Biochemist: The target is the protein component of ribonuclease P from Bacteroidota: MRQFSFPSTEHLKLRNRVDHLFANGDRIKEGPLRVLWIASPWPLKRGVQILFNAPKRHFKLAVRRNRIKRVLREAWRLERGDFPDAEKPILMAVLHQGSDRISLDEARQSLRQVLVCIAEDRAKT

The starting design is a 64-residue minibinder: MTEREELERQREELGPKSLGRIRARAEAKGASAEQIAEARRDFLDWHEGLNDDEARELIRSDQQ

The predicted pose of the binder on its target:
Amino acid sequence: MRQFSFPSTEHLKLRNRVDHLFANGDRIKEGPLRVLWIASPWPLKRGVQILFNAPKRHFKLAVRRNRIKRVLREAWRLERGDFPDAEKPILMAVLHQGSDRISLDEARQSLRQVLVCIAEDRAKT
Amino acid sequence: MTEREELERQREELGPKSLGRIRARAEAKGASAEQIAEARRDFLDWHEGLNDDEARELIRSDQQ
């Protein structure tokens, strides 16, 4: 396999950081995606820690949830470009809020708009 | 108790701890009752959607 992986150092998984994001993060809705984000109070070598979710309340089978998460991760890989910046680290959560599966193209379009929104917000400070 | 049953028990223990911290942190920043309910739903959507591998990783990282 010679595709770039989603490295574990970009995974948002430390409980204290997750709790911080859910408590304090800003929310953006784009299409079926609900995205939380916040400036990270912790240094992040890769500029971002991010998690992806497909809720059990809409998708009862674990294989379906894993497939959706994989689509969201691939969309992030394709859209993130130079957005991650270690000088301005952020925490993100990408939550699929729709009841239907999401295509790669739909996920990419929604994430592209989310990243524009975040970049505009950060430029205001 | 099987390994799967223990995993599910540990997940059920960690959820309420996070919800307590989320409420406390949101209240400290002046969040409304509606914002706290929103944060709770967002967290549960994530936490309840974890697969077994993700849950094990989360439990491991919480013990560090």
């Amino acid at each position: 396999m010679r595709q770039f992986s989603f490295p574990s150092t970009e995974h948002l998984k430390l409980r204290n950081r997750v709790d911080h994001l859910f408590a304090n993060g800003d929310r953006i809705k784009e299409g079926p995606l609900r995205v939380l984000w916040i400036a990270s109070p912790w240094p992040l070598k890769r500029g971002v820690q991010i998690l992806f979710n497909a809720p059990k309340r809409h998708f009862k089978l674990a294989v379906r949830r894993n497939r959706i998460k994989r689509v969201l991760r691939e969309a992030w890989r394709l859209e993130r470009g130079d957005f991650p910046d270690a000088e301005k680290p952020i925490l993100m959560a990408v939550l699929h809020q729709g009841s239907d599966r999401i295509s790669l193209d739909e996920a990419r379009q929604s994430l592209r708009q989310v990243l524009v929104c975040i970049a505009e917000d950060r430029a205001k400070t | 108790m099987t390994e799967r049953e223990e995993l599910e028990r540990q997940r059920e223990e960690l959820g309420p701890k996070s919800l307590g911290r989320i409420r406390a942190r949101a209240e400290a920043k002046g969040a409304s009752a509606e914002q706290i309910a929103e944060a709770r739903r967002d967290f549960l959507d994530w936490h309840e959607g974890l697969n077994d591998d993700e849950a094990r990783e989360l439990i491991r990282s919480d013990q560090q």

How does it sit?

Structural biologist: Its first helix lies along target R15, D19 and A23. The second sets F43 and W46 against target V18 and F22, while its acidic residues meet target R27, R34 and R57. The third reaches target K13, R15 and K69. All structures and binding outcomes here are computed, and none has been measured.

Biochemist: The first round swaps K29T and F43L. Binder K29 touches target N24, and F43 touches target V18 and F22. Is the pair an upgrade?

Structural biologist: No, a large predicted downgrade. No reliable pose emerges, and neither swap can be blamed individually.

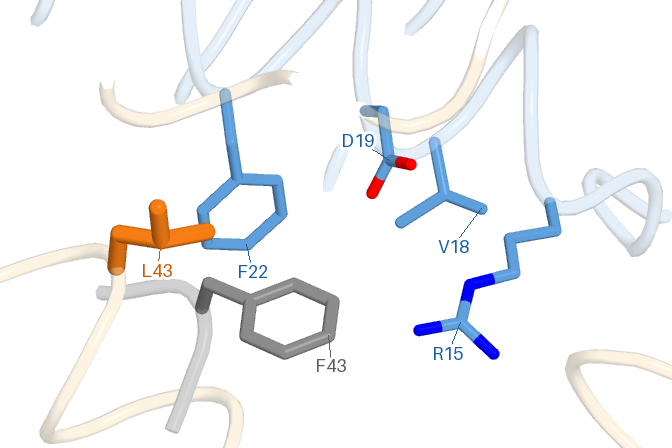
F43L near target V18 and F22, with the old side chain gray, the new one orange and target residues blue. Only one of the repeated predictions is pictured each time, with dashes for its possible hydrogen bonds; the text goes by what most predictions agree on, which may be fewer bonds.

Biochemist: Binder E38 forms a salt bridge with target R34. What does E38I do to binding?

Structural biologist: It enhances predicted binding and enters the working design. I38 rests against target R27, perhaps suiting the hydrocarbon stretch of that arginine.

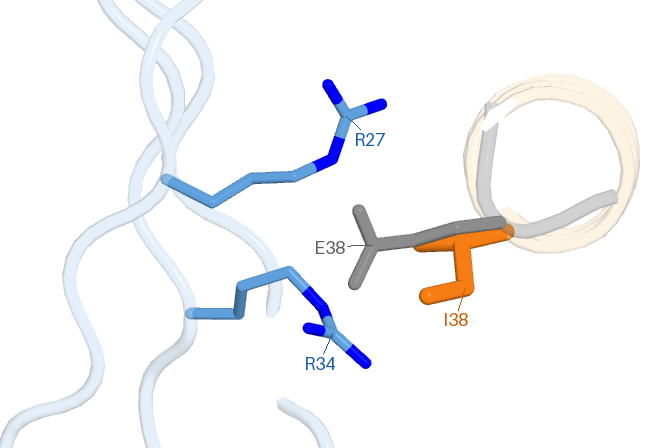
E38I with target R27 and R34.

Biochemist: Binder L14 touches target R15, and R21 pairs with target D19. Do L14A and R21K together weaken binding?

Structural biologist: Yes, in the model they do. A14 only grazes target R15, and K21 hardly reaches D19. Either loosened contact could be responsible.

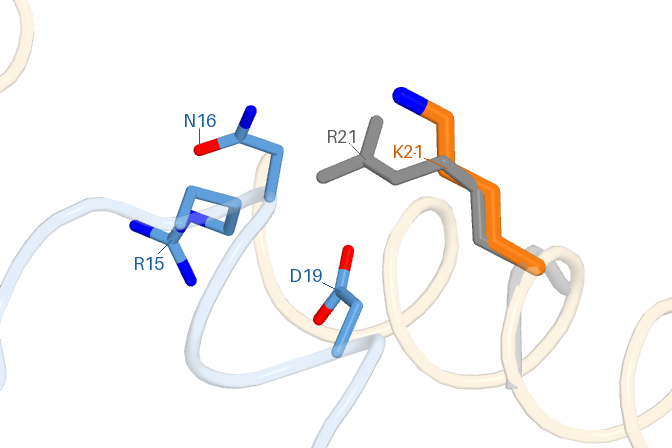
R21K with target R15 and D19.

Biochemist: Binder D45 touches target P55 and forms a salt bridge with R57. Is binding lower or higher after D45N?

Structural biologist: Much lower, by prediction. N45 hydrogen-bonds to target Q97, but the salt bridge goes and the pose shifts. The charge may help position the binder.

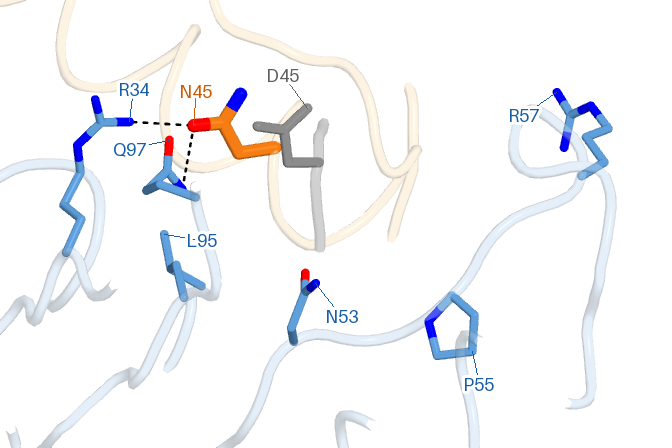
D45N with target P55, R57 and Q97.

Biochemist: Binder F43 lies against target F22. What follows from F43L alone?

Structural biologist: Decline, as modelled. Leucine still touches target F22, but may fit it less well than an aromatic ring.

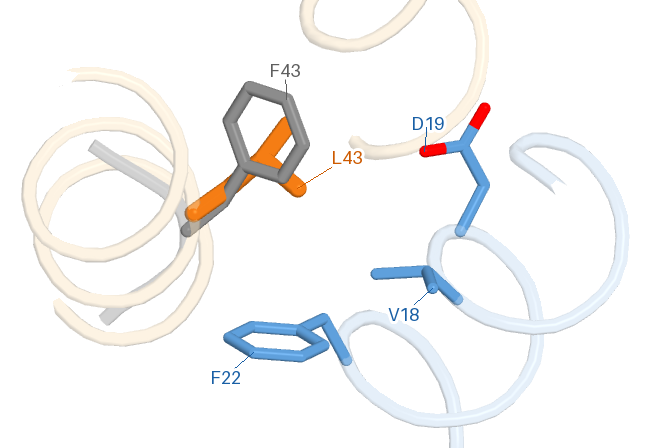
F43L with target V18 and F22.

Biochemist: Binder D42 touches target F22 and L95 and pairs with R27 and R34. Does D42E strengthen binding?

Structural biologist: No, predicted binding stays about the same, so D42 stays. Glutamate keeps those contacts and adds target L36. Either acid seems to serve.

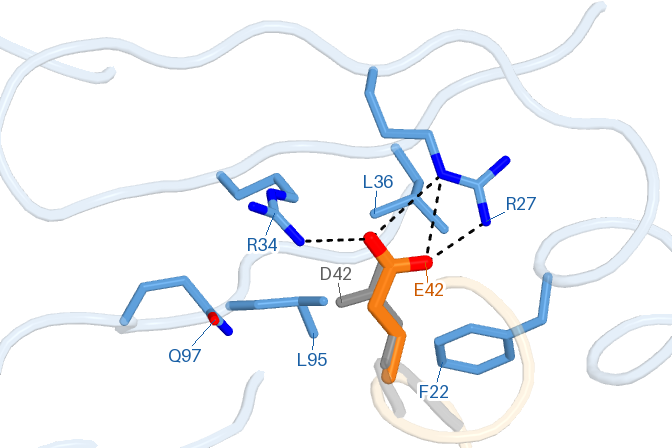
D42E with target R27, R34 and L36.

Biochemist: Binder K29 hydrogen-bonds to the backbone of target N24. Is K29R an upgrade?

Structural biologist: No, more of a predicted sidegrade, and it isn't kept. Arginine bonds to target N24 and the A23 backbone, apparently an even trade.

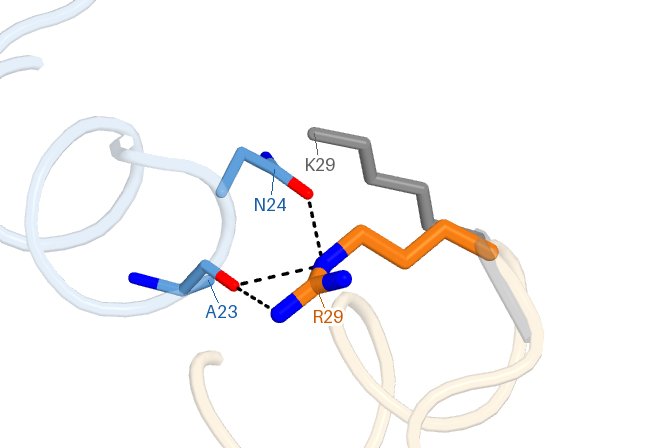
K29R with target A23 and N24.

Biochemist: Binder S18 hydrogen-bonds to target D19, and R25 to target N16. Explain what S18M with R25M does.

Structural biologist: The pair enhances computed binding, and both join the working design. M18 nestles against target R15, V18 and D19, and M25 against D19 and A23. Nonpolar contact probably outweighs the lost hydrogen bonds, though the credit can't be divided.

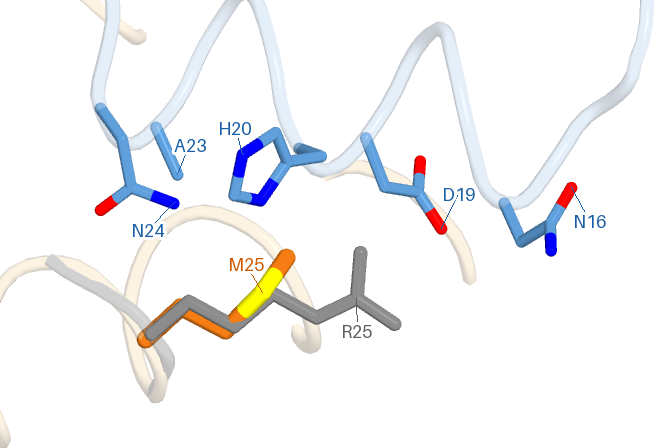
R25M with target N16, D19 and A23.

Biochemist: Binder E57 forms a salt bridge with target K13. Does E57R weaken binding?

Structural biologist: No, predicted binding looks unaffected, and E57 remains. Arginine just brushes target K13, suggesting that the bridge contributes little.

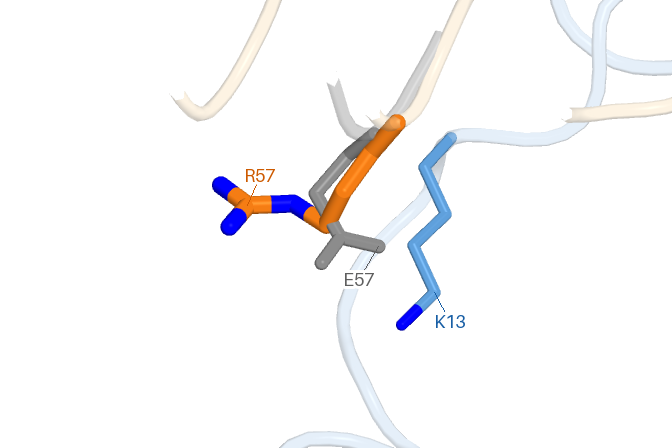
E57R with target K13.

Biochemist: Binder E48 only skims target K56. Is binding lower or higher after E48R?

Structural biologist: Neither; it is computed to be essentially the same, so we keep E48. Arginine skims that lysine too, probably too loosely for charge to matter.

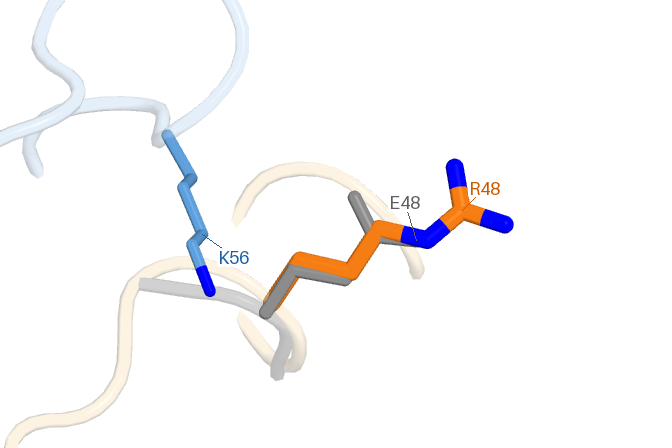
E48R with target K56.

Biochemist: Binder W46 sits against target V18, F22, L51 and N53. A verdict on W46F?

Structural biologist: Improvement, by prediction, and the working design takes it. F46 keeps the nonpolar partners and makes a backbone hydrogen bond with target N53. The smaller ring may fit this patch more comfortably.

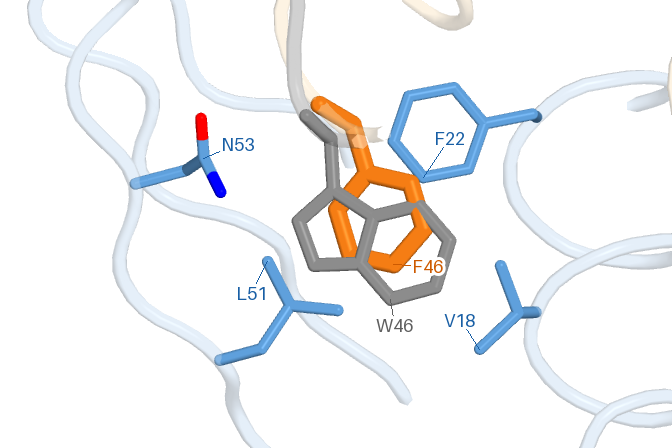
W46F with target V18, F22, L51 and N53.

Biochemist: Binder I22 touches target D19, F22 and A23, while E48 grazes target K56 and R65. Do I22L and E48P together strengthen binding?

Structural biologist: No, modelled binding gets far weaker. L22 keeps only target A23, and P48 meets target V18 and L51. Proline may distort the second helix, but the poorer contact at 22 could matter too.

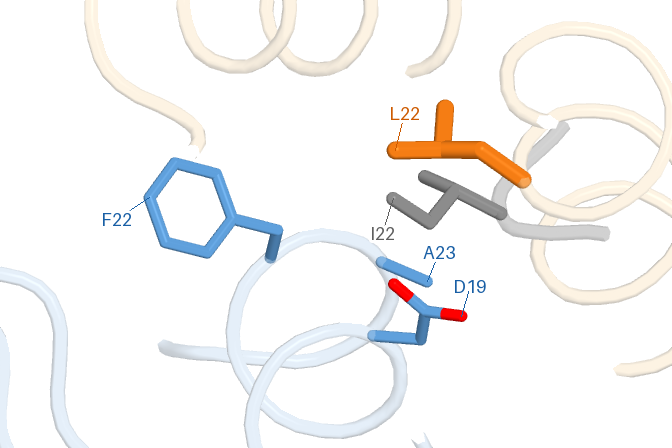
I22L with target D19, F22 and A23.

Biochemist: Binder P16 has no lasting target contact, and D45 now engages target P55, R57 and Q97. Is P16E with D45N an upgrade?

Structural biologist: No, a predicted sidegrade, and neither is kept. N45 hydrogen-bonds to target R57, perhaps replacing part of the salt bridge. E16 finds no stable partner.

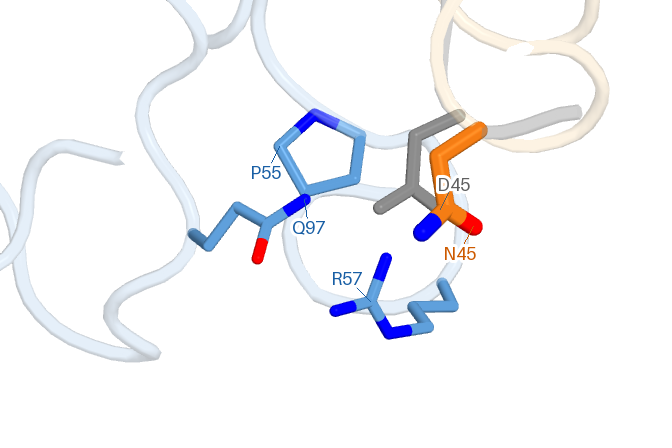
D45N with target P55, R57 and Q97.

Biochemist: Binder M25 lies against target D19 and A23, and D45 pairs with target R57. What does M25I with D45F do?

Structural biologist: It severely impairs predicted binding, leaving no trustworthy pose. Losing the acid is a plausible cause, though isoleucine may contribute.

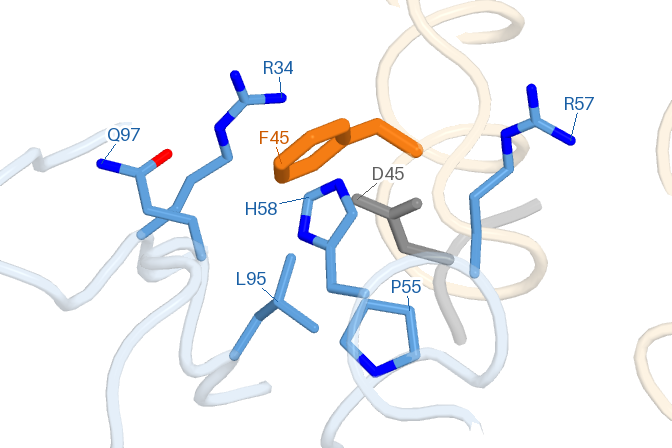
D45F with target P55, R57 and Q97.

Biochemist: Binder D42 bridges target R27 and R34, and L50 lightly touches target N53 and K69. Do D42Y and L50Q together weaken binding?

Structural biologist: Yes, greatly, in the model. Tyrosine touches both arginines but cannot form salt bridges, and Q50 has no consistent contact. I suspect the lost charge, but the swaps aren't separated.

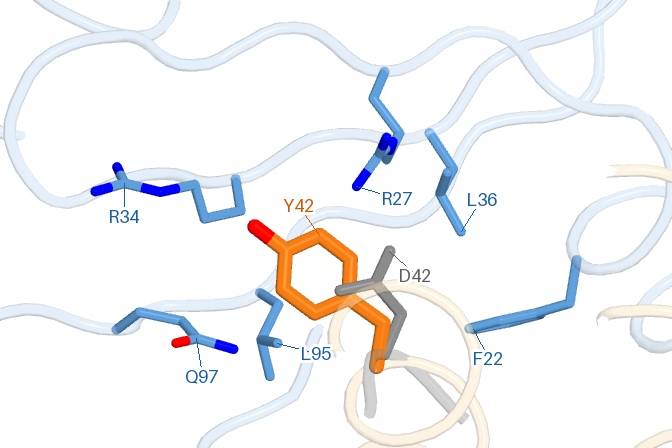
D42Y with target F22, R27 and R34.

Biochemist: Binder D45 pairs with target R57, and E48 brushes target K56 and R65. Is binding lower or higher after D45I with E48S?

Structural biologist: It is predicted to be far lower. The pose shifts, I45 lands against target R34, and S48 grazes target P55 and R57. The missing acid at 45 is again a suspect.

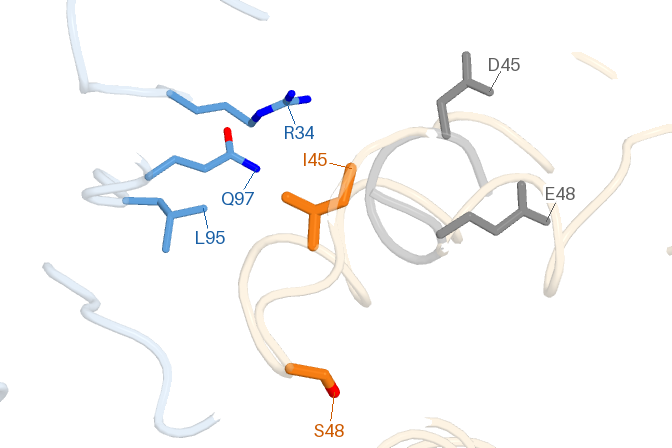
D45I and E48S near target R34, with the old binder overlaid on the new pose.

Biochemist: Binder D45 still meets target P55, R57 and Q97. What comes of D45N alone on this working design?

Structural biologist: Decline, and a steep predicted one, with no dependable pose. The same swap was tolerated alongside P16E, which may compensate somehow, but the contacts don't explain it.

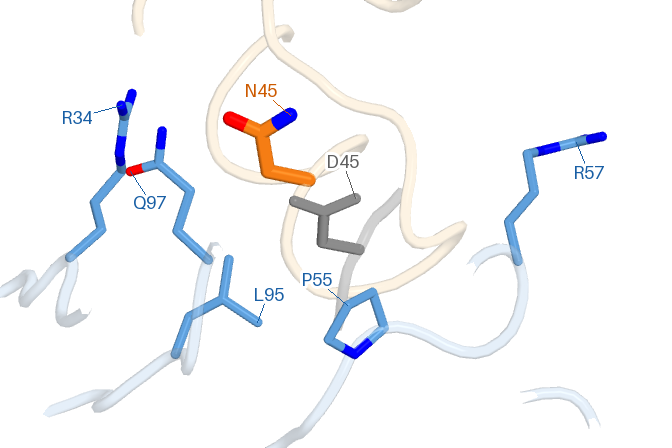
D45N with target P55, R57 and Q97.

Biochemist: Which design is best overall?

Structural biologist: The one carrying S18M, R25M, E38I and W46F, with a confidently modelled interface and far better predicted binding than the start: MTEREELERQREELGPKMLGRIRAMAEAKGASAEQIAIARRDFLDFHEGLNDDEARELIRSDQQ

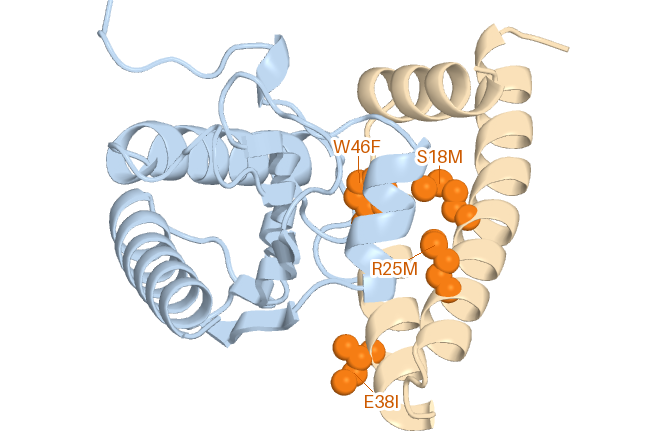
The final complex, with the target pale blue, the binder pale orange and the changed side chains as orange spheres.

Biochemist: What does this target want from a binder?

Structural biologist: The predictions favor nonpolar cover along its R15 to A23 helix, supplied by binder M18, I22 and M25, with R21 pairing with target D19. They prefer phenylalanine to tryptophan at binder 46, against target V18, F22 and L51, and to leucine at 43. Isoleucine beats glutamate at 38, although its contact with target R27 doesn't persist.

They also favor acids facing the target's arginines: aspartate or glutamate at binder 42 for R27 and R34, and aspartate at 45 for R57. Binder 29, 48 and 57 tolerate arginine without gain. Avoid removing the charge at 45, and be wary of tyrosine at 42 or proline at 48, though those two fared badly only in combination with other swaps.